# An antibody Fv against ferredoxin

Cysteine was the signature residue of this site, recurring in the loops that faced the antibody. The target was ferredoxin, a small iron-sulfur electron carrier.

Target sequence: MANVENRVSENVEGEYYVDDQCIACGVCVGEAPDNFEMSGDYAYVFKQPENEDEREACESALNACPVDAIGNDG

Starting design: VH: EVQLVQSGAEVKKPGSSVKVSCKASGYTSTRFRIHWVRQAPGQSLEWIGYIKLDGVLIDYNQKFKNRATLTVDNPTNTAYMELSSLRSEDTAFYYCVNLRKSLDYWGQGTLVTVSS VL: DIQLTQSPSTLSASVGDRVTITCRASESTSYYGQNTLTWFQQKPGKAPKLLMYAASKLGSGVPSRFSGSGSGTEFTLTISSLQPDDFATYYCQQIYYTHLSFGQGTKVEVK

Predicted starting complex, target first:
């Protein structure tokens, strides 16, 4: 569901990203606080995962997004 | 454009099971999430659970966890909701739903009537 | 899970009236101050239609006479000047994690 062509500009380069369907619920920041951050109207990835724990957290964030706005094909 | 098309109305006896289908089209990812929601005639909406069309993630409202089963058939892009041990209070419209930022997609609804 | 309580349950109004519906959540779902409250409009025999998202943002194709506000546990939907098409039942809904909660509904009827 997430579309890499519609990712928000604040995402750092890498596998994980937030696209423009984000509704700013903040769930992803709760799941992966070391990787996702809010930018007012949406979340974005400020750091790609650097270890297995962060990768698991990013996958949890991706799966918890209610509008499926997080992708891992970036 | 996402479209969700559900199976037709069902009339069931108490104690039996029903399986409602929801065929999805117009999406580009197997991570497509289908929620199931029901509404008894004239009543409020009640969440049953969700499944992603890749079949990997499933979760249920605790109220339904022992009676509801959500499945998918990936080749046909079809989600299913099965409810067992039916009672008269299970009489409702059952909807499949895909949530989007500014426009949700709802199936047309499937009336399940449970009567003796 | 979150319990959502709407008030009033039924509201009688005339075309042109300003209508306000409230939705109260049993606990806040805000993370960093963000809101997930959604409003739906439903007419008899039809599936619900998304009206508002993120508490205050209009859904696609929704007239500007609809507005939403609130945060934390208290939210309102306002119709600034009720039109004939607006007689319907309105539901609030919140998402926490992957779970959905719905309010009991508010029926707006012709007076």
């Amino acid at each position: 569901m997430a579309n890499v062509e519609n990712r928000v500009s604040e995402n750092v380069e890498g596998e994980y990203y937030v696209d423009d369907q984000c509704i700013a619920c903040g769930v992803c920041v709760g799941e992966a606080p070391d990787n996702f951050e809010m930018s007012g109207d949406y979340a974005y990835v400020f750091k790609q995962p650097e270890n297995e724990d962060e990768r698991e957290a990013c996958e949890s964030a991706l799966n918890a997004c209610p509008v499926d706005a997080i992708g891992n094909d970036g | 454009e996402v479209q969700l098309v559900q199976s037709g109305a069902e009339v069931k006896k108490p104690g039996s099971s029903v399986k409602v289908s929801c065929k999805a089209s117009g999406y580009t990812s197997t991570r497509f999430r289908i929620h199931w929601v029901r509404q008894a005639p004239g009543q409020s909406l009640e969440w049953i659970g969700y499944i992603k069309l890749d079949g990997v993630l499933i979760d249920y409202n605790q109220k339904f966890k022992n009676r509801a089963t959500l499945t998918v058939d990936n080749p046909t892009n079809t989600a299913y909701m099965e409810l067992s041990s039916l009672r008269s209070e299970d009489t409702a419209f059952y909807y499949c739903v895909n949530l989007r930022k500014s426009l949700d997609y709802w199936g047309q609804g499937t009336l399940v009537t449970v009567s003796s | 899970d979150i319990q959502l309580t709407q008030s009033p349950s039924t509201l009688s109004a005339s075309v042109g009236d300003r209508v306000t519906i409230t939705c109260r959540a049993s606990e806040s779902t805000s993370y960093y101050g963000q809101n997930t409250l959604t409003w739906f409009q439903q007419k008899p025999g039809k599936a619900p239609k998304l009206l508002m998202y993120a508490a205050s943002k209009l859904g696609s194709g929704v007239p500007s006479r609809f507005s939403g506000s609130g945060s934390g546990t208290e939210f309102t939907l306002t119709i600034s000047s009720l039109q004939p098409d607006d007689f319907a039942t309105y539901y609030c809904q919140q998402i926490y994690y992957t779970h959905l909660s719905f309010g009991q509904g508010t029926k707006v009827e012709v007076k």

All structures and effects on binding here came from computation, so they are plausible estimates rather than measurements. Numbering runs sequentially along each chain. Binder residues are marked VH or VL, and unmarked residues belong to the target.

At the start, VH faced the stretches around Gln21 and Asn63, while VL lay across Ala24 to Glu31 and reached Met38, Asp41 and Pro66.

Variant 1. Tighter binding was computed for VH K52R, VH K101R and VL T98S, and all were kept. VH Arg52 hydrogen-bonded to Asn63, which lysine had only grazed. VH Arg101 retained the bond to the Cys22 backbone, exchanged the Asp20 backbone for that of Asp41, and lay against Tyr42. VL Ser98 loosened its contact with Ala64. Arginine's longer reach and broad hydrogen-bonding head may have helped, but no replacement was tested alone.

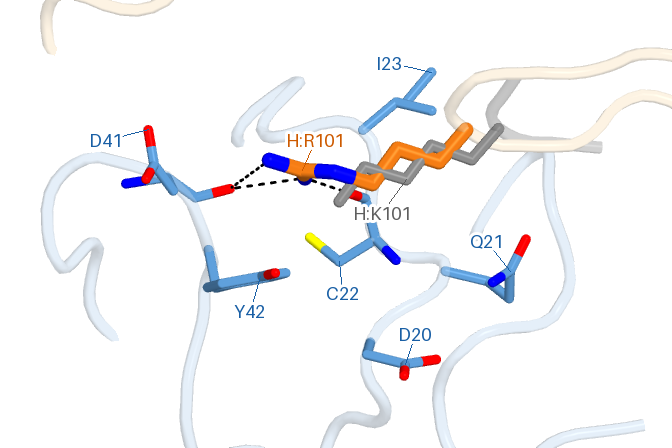
VH K101R near Cys22, Asp41 and Tyr42, with the old side chain gray, the new one orange and target residues blue. Only one of the repeated predictions is pictured each time, with dashes for its possible hydrogen bonds; the description keeps to bonds found in a majority of the models.

Variant 2. VH R101Y, VL K57N and VL S98T yielded a binder predicted to grip far less firmly than the best design so far. No reliable pose emerged. Losing the backbone bonds of VH Arg101 and the salt bridge from VL Lys57 to Asp41 was a plausible cause.

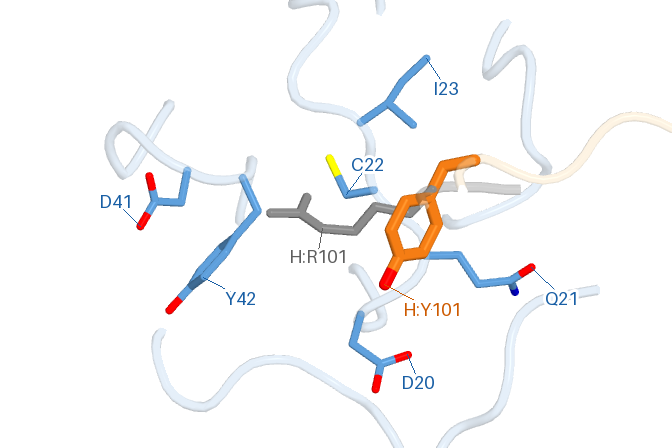
VH R101Y beside Gln21, Cys22, Asp41 and Tyr42.

Variant 3. With VH R33E and VL Y32R introduced, predicted affinity fell steeply, and the binder's placement became uncertain. VH Arg33 had paired with Asp68, where glutamate would presumably be repelled. VL Tyr32 had covered Gly26, Val29 and Gly30, so either replacement could have hurt.

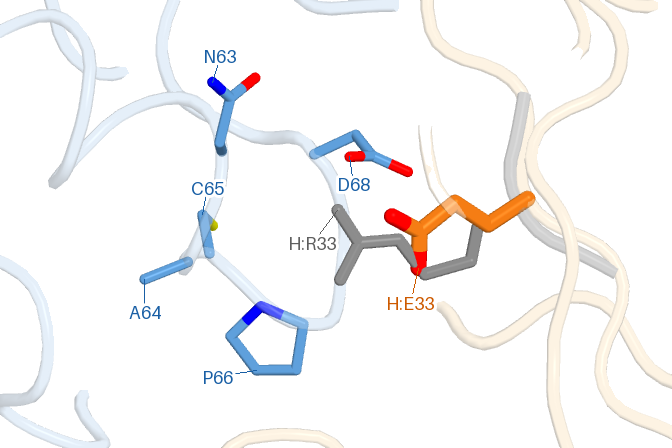
VH R33E, laid onto the earlier design's pose, near Asn63, Cys65 and Asp68.

Variant 4. VH R33N alone was predicted to be strongly destabilizing for binding, leaving no dependable pose. Short, neutral asparagine probably could not replace an arginine that both formed a salt bridge with Asp68 and hydrogen-bonded to the backbones of Asn63 and Cys65.

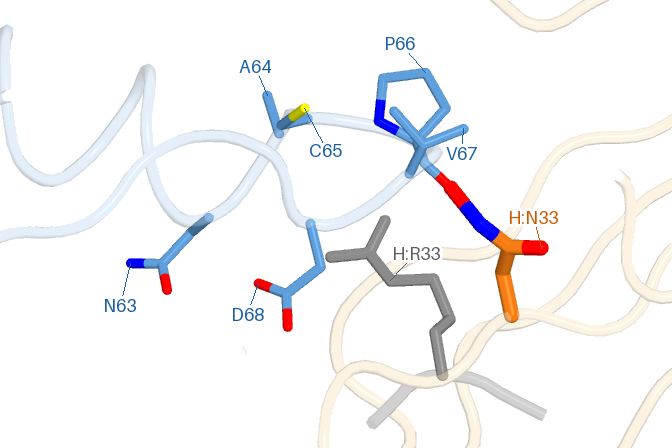
VH R33N beside Asn63, Cys65 and Asp68.

Variant 5. Essentially unaltered binding was computed for VL Y31L and VL N35F, which were not adopted. VL Tyr31 had rested on Gly26 and Val27, and VL Asn35 had brushed Ile23. Neither successor held a steady contact, and VL Gln34 left Met38, suggesting that these contacts were dispensable or their loss was offset.

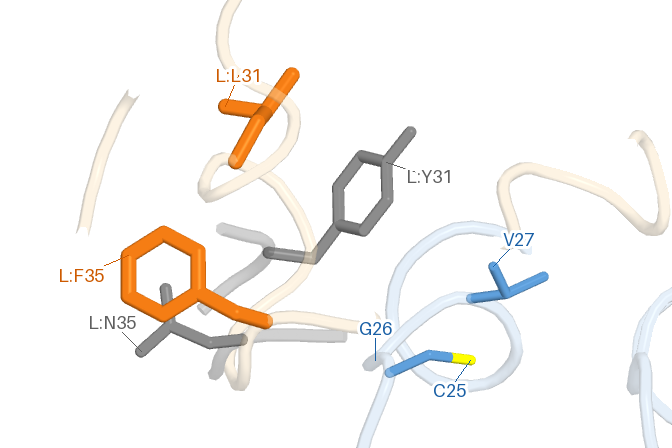
VL Y31L and VL N35F with Cys25, Gly26 and Val27.

Variant 6. VH R101M, VL N35M and VL Y97R gave a binder expected to hold the target far less firmly, and it could not be placed with confidence. Methionine could not donate arginine's hydrogen bonds to Cys22 and Asp41, while VL Arg97 put a charge where a ring had met Val27. Both were plausible costs.

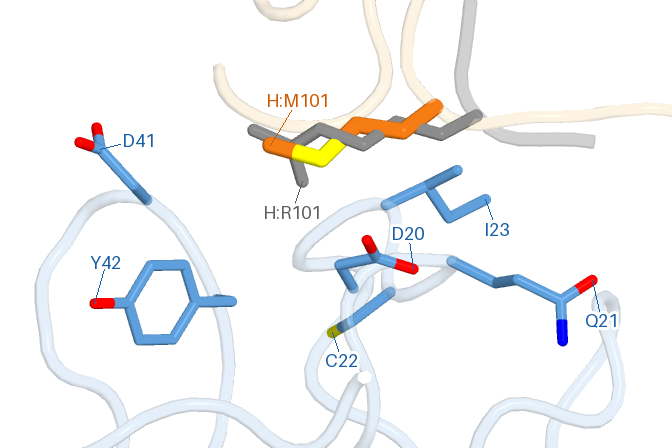
VH R101M near Cys22, Asp41 and Tyr42.

Variant 7. With VH L57Y and VL Y31R in place, modelled affinity fell. VH Tyr57 lay against Asn63 as leucine had, but VL Arg31 lost Gly26 and Val27. Variant 5 had tolerated a similar loss, so the added charge, the bulkier VH side chain or the vanished hydrogen bonds from VH Arg31 to Met1 and Asn72 may have mattered more.

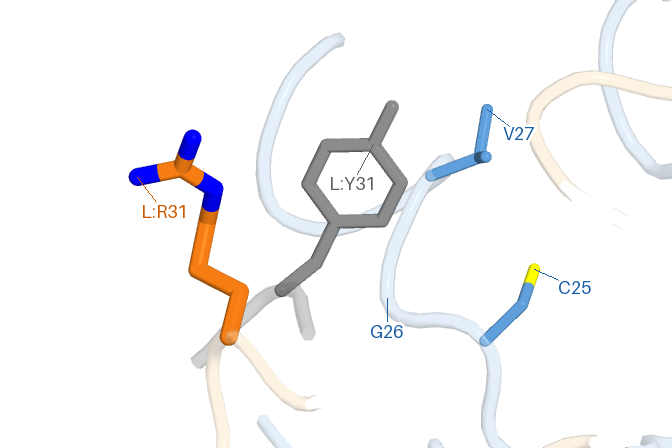
VL Y31R with Cys25, Gly26 and Val27.

Variant 8. The predicted verdict on VH F32Y, VH S102G and VL A55V was stabilizing, and they were carried forward. VH Tyr32 only skimmed Asp68, as phenylalanine had, and now Met1 too. The other positions had no lasting target contact, and VH Arg31 lost its bond to Asn72. The contacts did not explain the gain.

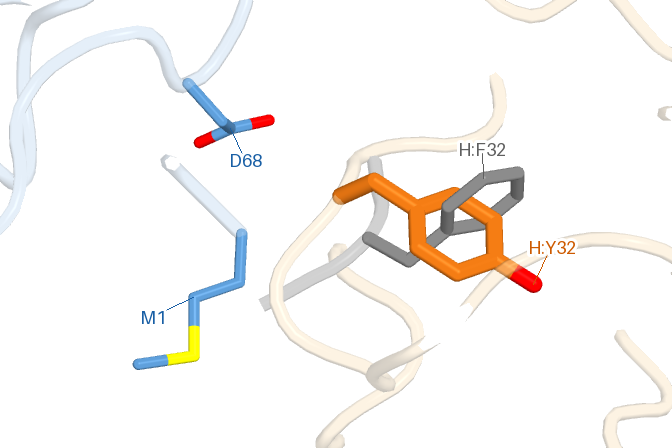
VH F32Y near Met1 and Asp68.

Variant 9. Tighter binding was computed for VL T29I, which was kept. Neither threonine nor isoleucine steadily touched the target, but VL Tyr97 gained packing against Glu31. The more hydrophobic side chain may have settled the first VL loop and its neighbours.

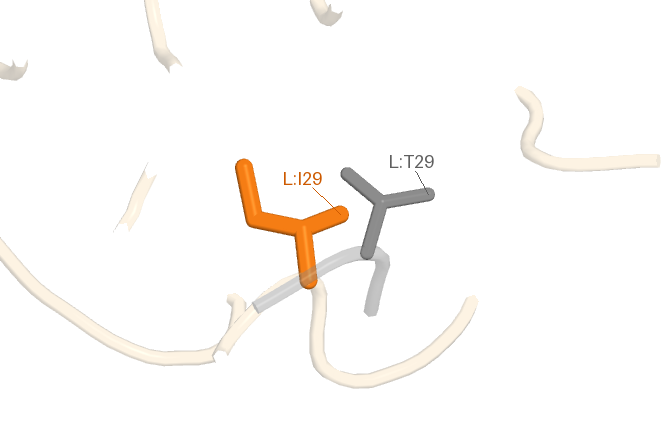
VL T29I, with no target residue close enough to draw.

Variant 10. VH L53N and VL H99R yielded a binder predicted to grip more firmly, and it became the best design so far. Neither position engaged the target steadily before or after. VH Arg31 lost its backbone bond to Met1 and VH Arg52 a salt bridge to Asp68, so the contacts left the improvement unexplained.

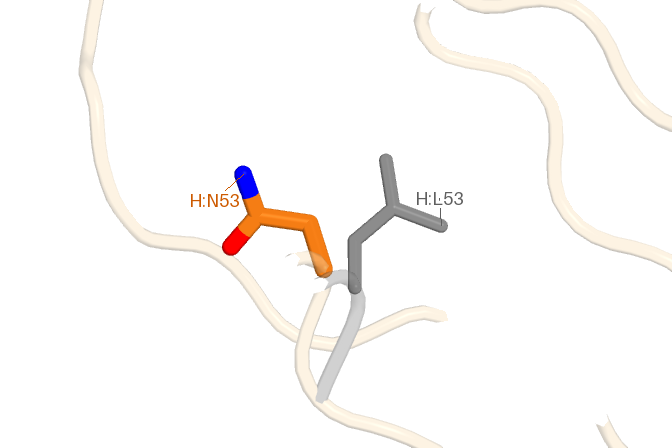
VH L53N, with no target residue near enough to show.

Variant 11. With VH R101V, VL Y31R and VL T36Y introduced, predicted affinity dropped sharply. VH Val101 touched Gln21 and Ile23 but lacked arginine's hydrogen bonds. VL Arg31 gave up Gly26 and Val27, and VL Tyr36 met Ile23 where threonine had met Cys25. New nonpolar contact with Ile23 apparently could not compensate.

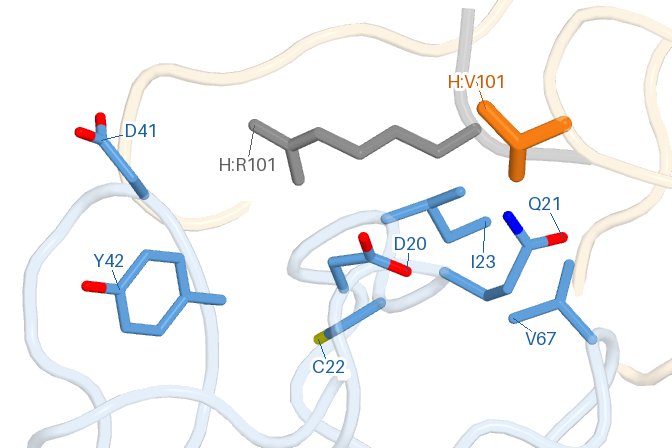
VH R101V beside Gln21, Cys22, Ile23 and Asp41.

Variant 12. VH R31K with VH R33Y was predicted to destabilize binding greatly, and no trustworthy pose remained. VH Arg31 had leaned on Met1, but variant 4 made the loss of VH Arg33 the likelier cause, since tyrosine offered Asp68 no positive charge.

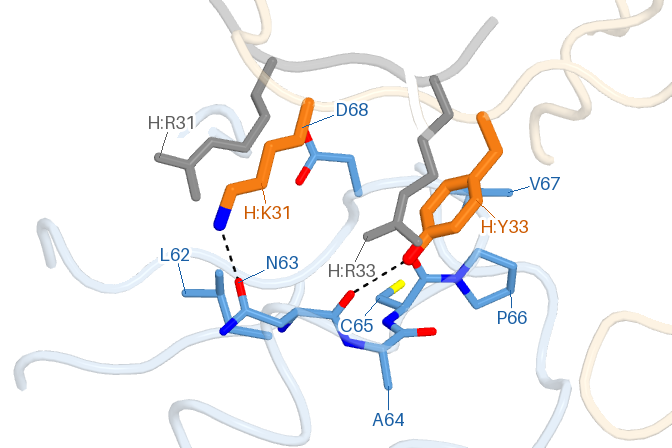
VH R33Y and VH R31K near Leu62, Asn63, Cys65 and Asp68.

Variant 13. Much weaker binding was computed for VH R101K, VL Y31I and VL S98T. VH Lys101 kept the charge and the contact with Gln21 but lost Cys22, Asp41 and Tyr42. VL Ile31 preserved tyrosine's packing and VL Thr98 regained Ala64, while VL Tyr97 lost Ala64 and its bond to Glu31, and VL Thr36 left Cys25. Charge alone seemed insufficient at VH position 101, though the VL losses could have shared the blame.

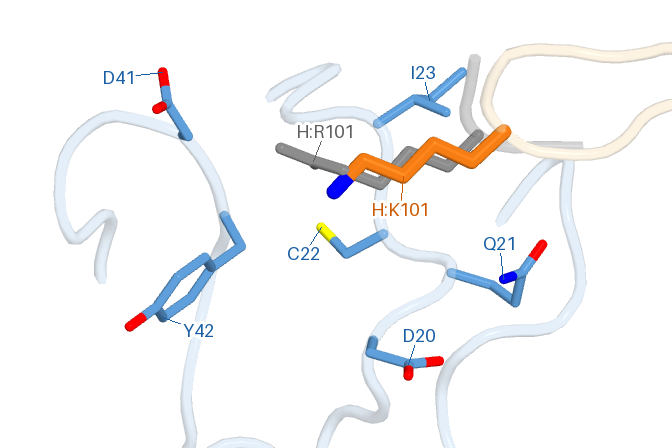
VH R101K near Gln21, Cys22, Asp41 and Tyr42.

Variant 14. VH Y32F and VH R101G produced a binder expected to grip less firmly. VH Phe32 still grazed Asp68, while VH Gly101 retained only a backbone bond to Gln21. VL Lys57 engaged Asp41 more closely and VH Arg31 bonded to Met1 again, perhaps cushioning the loss. This milder decline suggested that missing arginine alone did not account for the earlier steep ones.

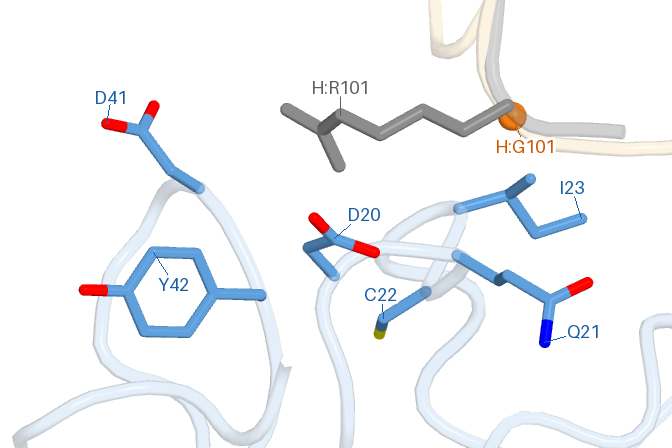
VH R101G beside Gln21, Cys22 and Asp41.

Variant 15. With VL I95W alone, modelled affinity fell a long way. Isoleucine had lightly touched Ile23 and Pro66, whereas tryptophan pressed against both and Val67. More contact was no benefit here, possibly because the large ring crowded the space between the target's loops.

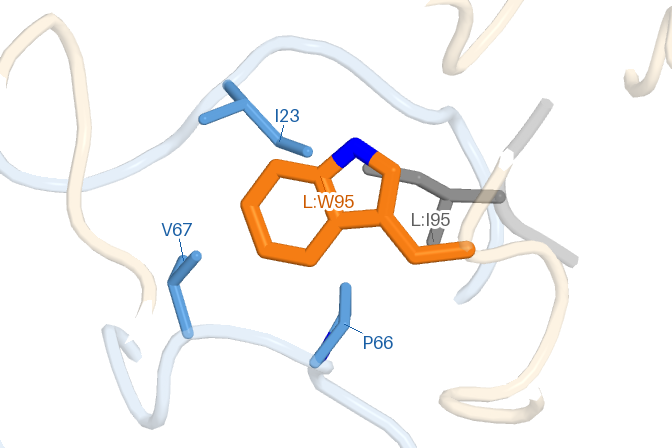
VL I95W among Ile23, Pro66 and Val67.

Variant 16. The computed verdict on VH R52F, VL Y31E and VL Q34R was strongly destabilizing, with no convincing pose. Phenylalanine could not reproduce the hydrogen bond from VH Arg52 to Asn63. The new VL charges may also have suited the uncharged surface of Ala24 to Val27 and Met38 poorly.

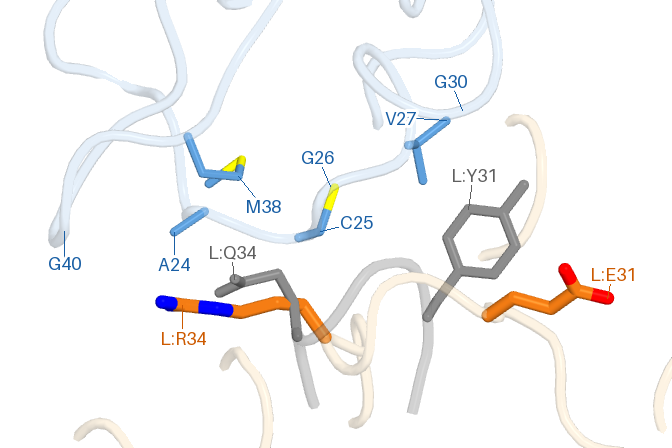
VL Q34R and VL Y31E near Ala24, Gly26, Val27 and Met38.

Variant 17. Weaker binding was computed for VH R33K and VL Q34H. VH Lys33 preserved the bonds to Asn63 and Cys65 and the Asp68 salt bridge. VL His34 stayed on Met38 and bonded to the Ala24 backbone but left Cys25. The contacts did not clearly explain the decline, though the retained charge may have limited it.

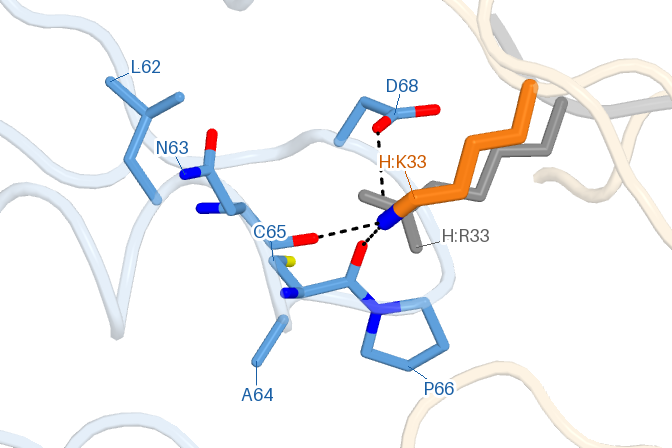
VH R33K beside Asn63, Cys65 and Asp68.

Variant 18. VH T30L, VL Y31S and VL Q34Y yielded a binder predicted to hold less firmly than the best design so far. VH Leu30 remained marginal at Met1. Small VL Ser31 lost Gly26 and Val27, and VL Tyr34 traded Ala24 for Gly26. Fresh packing elsewhere against Ile23 and Pro66 apparently did not make up the difference.

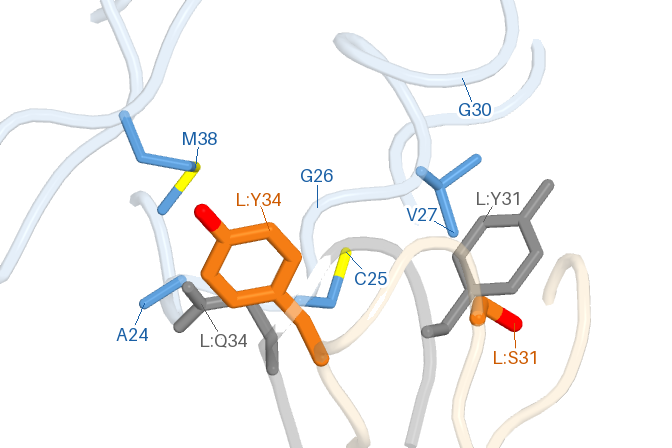
VL Q34Y and VL Y31S near Ala24, Cys25, Gly26, Val27 and Met38.

The best design overall was variant 10, predicted to bind far better than the start, with a confidently modelled interface. It carried F32Y, K52R, L53N, K101R and S102G in VH, and T29I, A55V, T98S and H99R in VL.

Final design: VH: EVQLVQSGAEVKKPGSSVKVSCKASGYTSTRYRIHWVRQAPGQSLEWIGYIRNDGVLIDYNQKFKNRATLTVDNPTNTAYMELSSLRSEDTAFYYCVNLRRGLDYWGQGTLVTVSS VL: DIQLTQSPSTLSASVGDRVTITCRASESISYYGQNTLTWFQQKPGKAPKLLMYAVSKLGSGVPSRFSGSGSGTEFTLTISSLQPDDFATYYCQQIYYSRLSFGQGTKVEVK

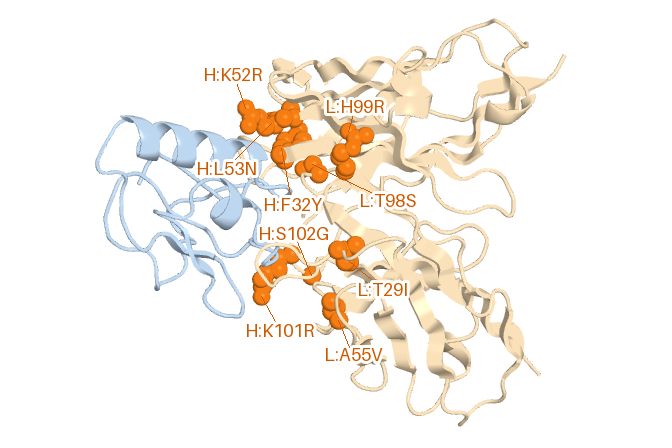
The final complex, with the target pale blue, the binder pale orange and side chains that differ from the start as orange spheres.

Against this acidic target, the predictions favored long, positive hydrogen-bond donors on VH. The clearest case was VH Arg33, which joined Asp68 to the backbones of Asn63 and Cys65. VH Arg101 spanned Gln21, Cys22, Asp41 and Tyr42, and every variant that replaced it fared worse, though always with other replacements present. VH Arg52 at Asn63, VH Arg100 at Gln21 and VL Lys57 at Asp41 added further polar contacts.

Across Ala24 to Glu31 and Met38, the predictions favored uncharged VL side chains: Tyr31, Tyr32, Gln34, Thr36 and Tyr97 of that chain, with leucine tolerated at VL position 31 in one pairing. They also rewarded replacements away from the contact surface, with VL Ile29 the one tested alone. They argued against removing the positive charge at VH position 33, placing tryptophan at VL position 95 and, on the evidence of combined replacements only, adding charges to the VL packing surface.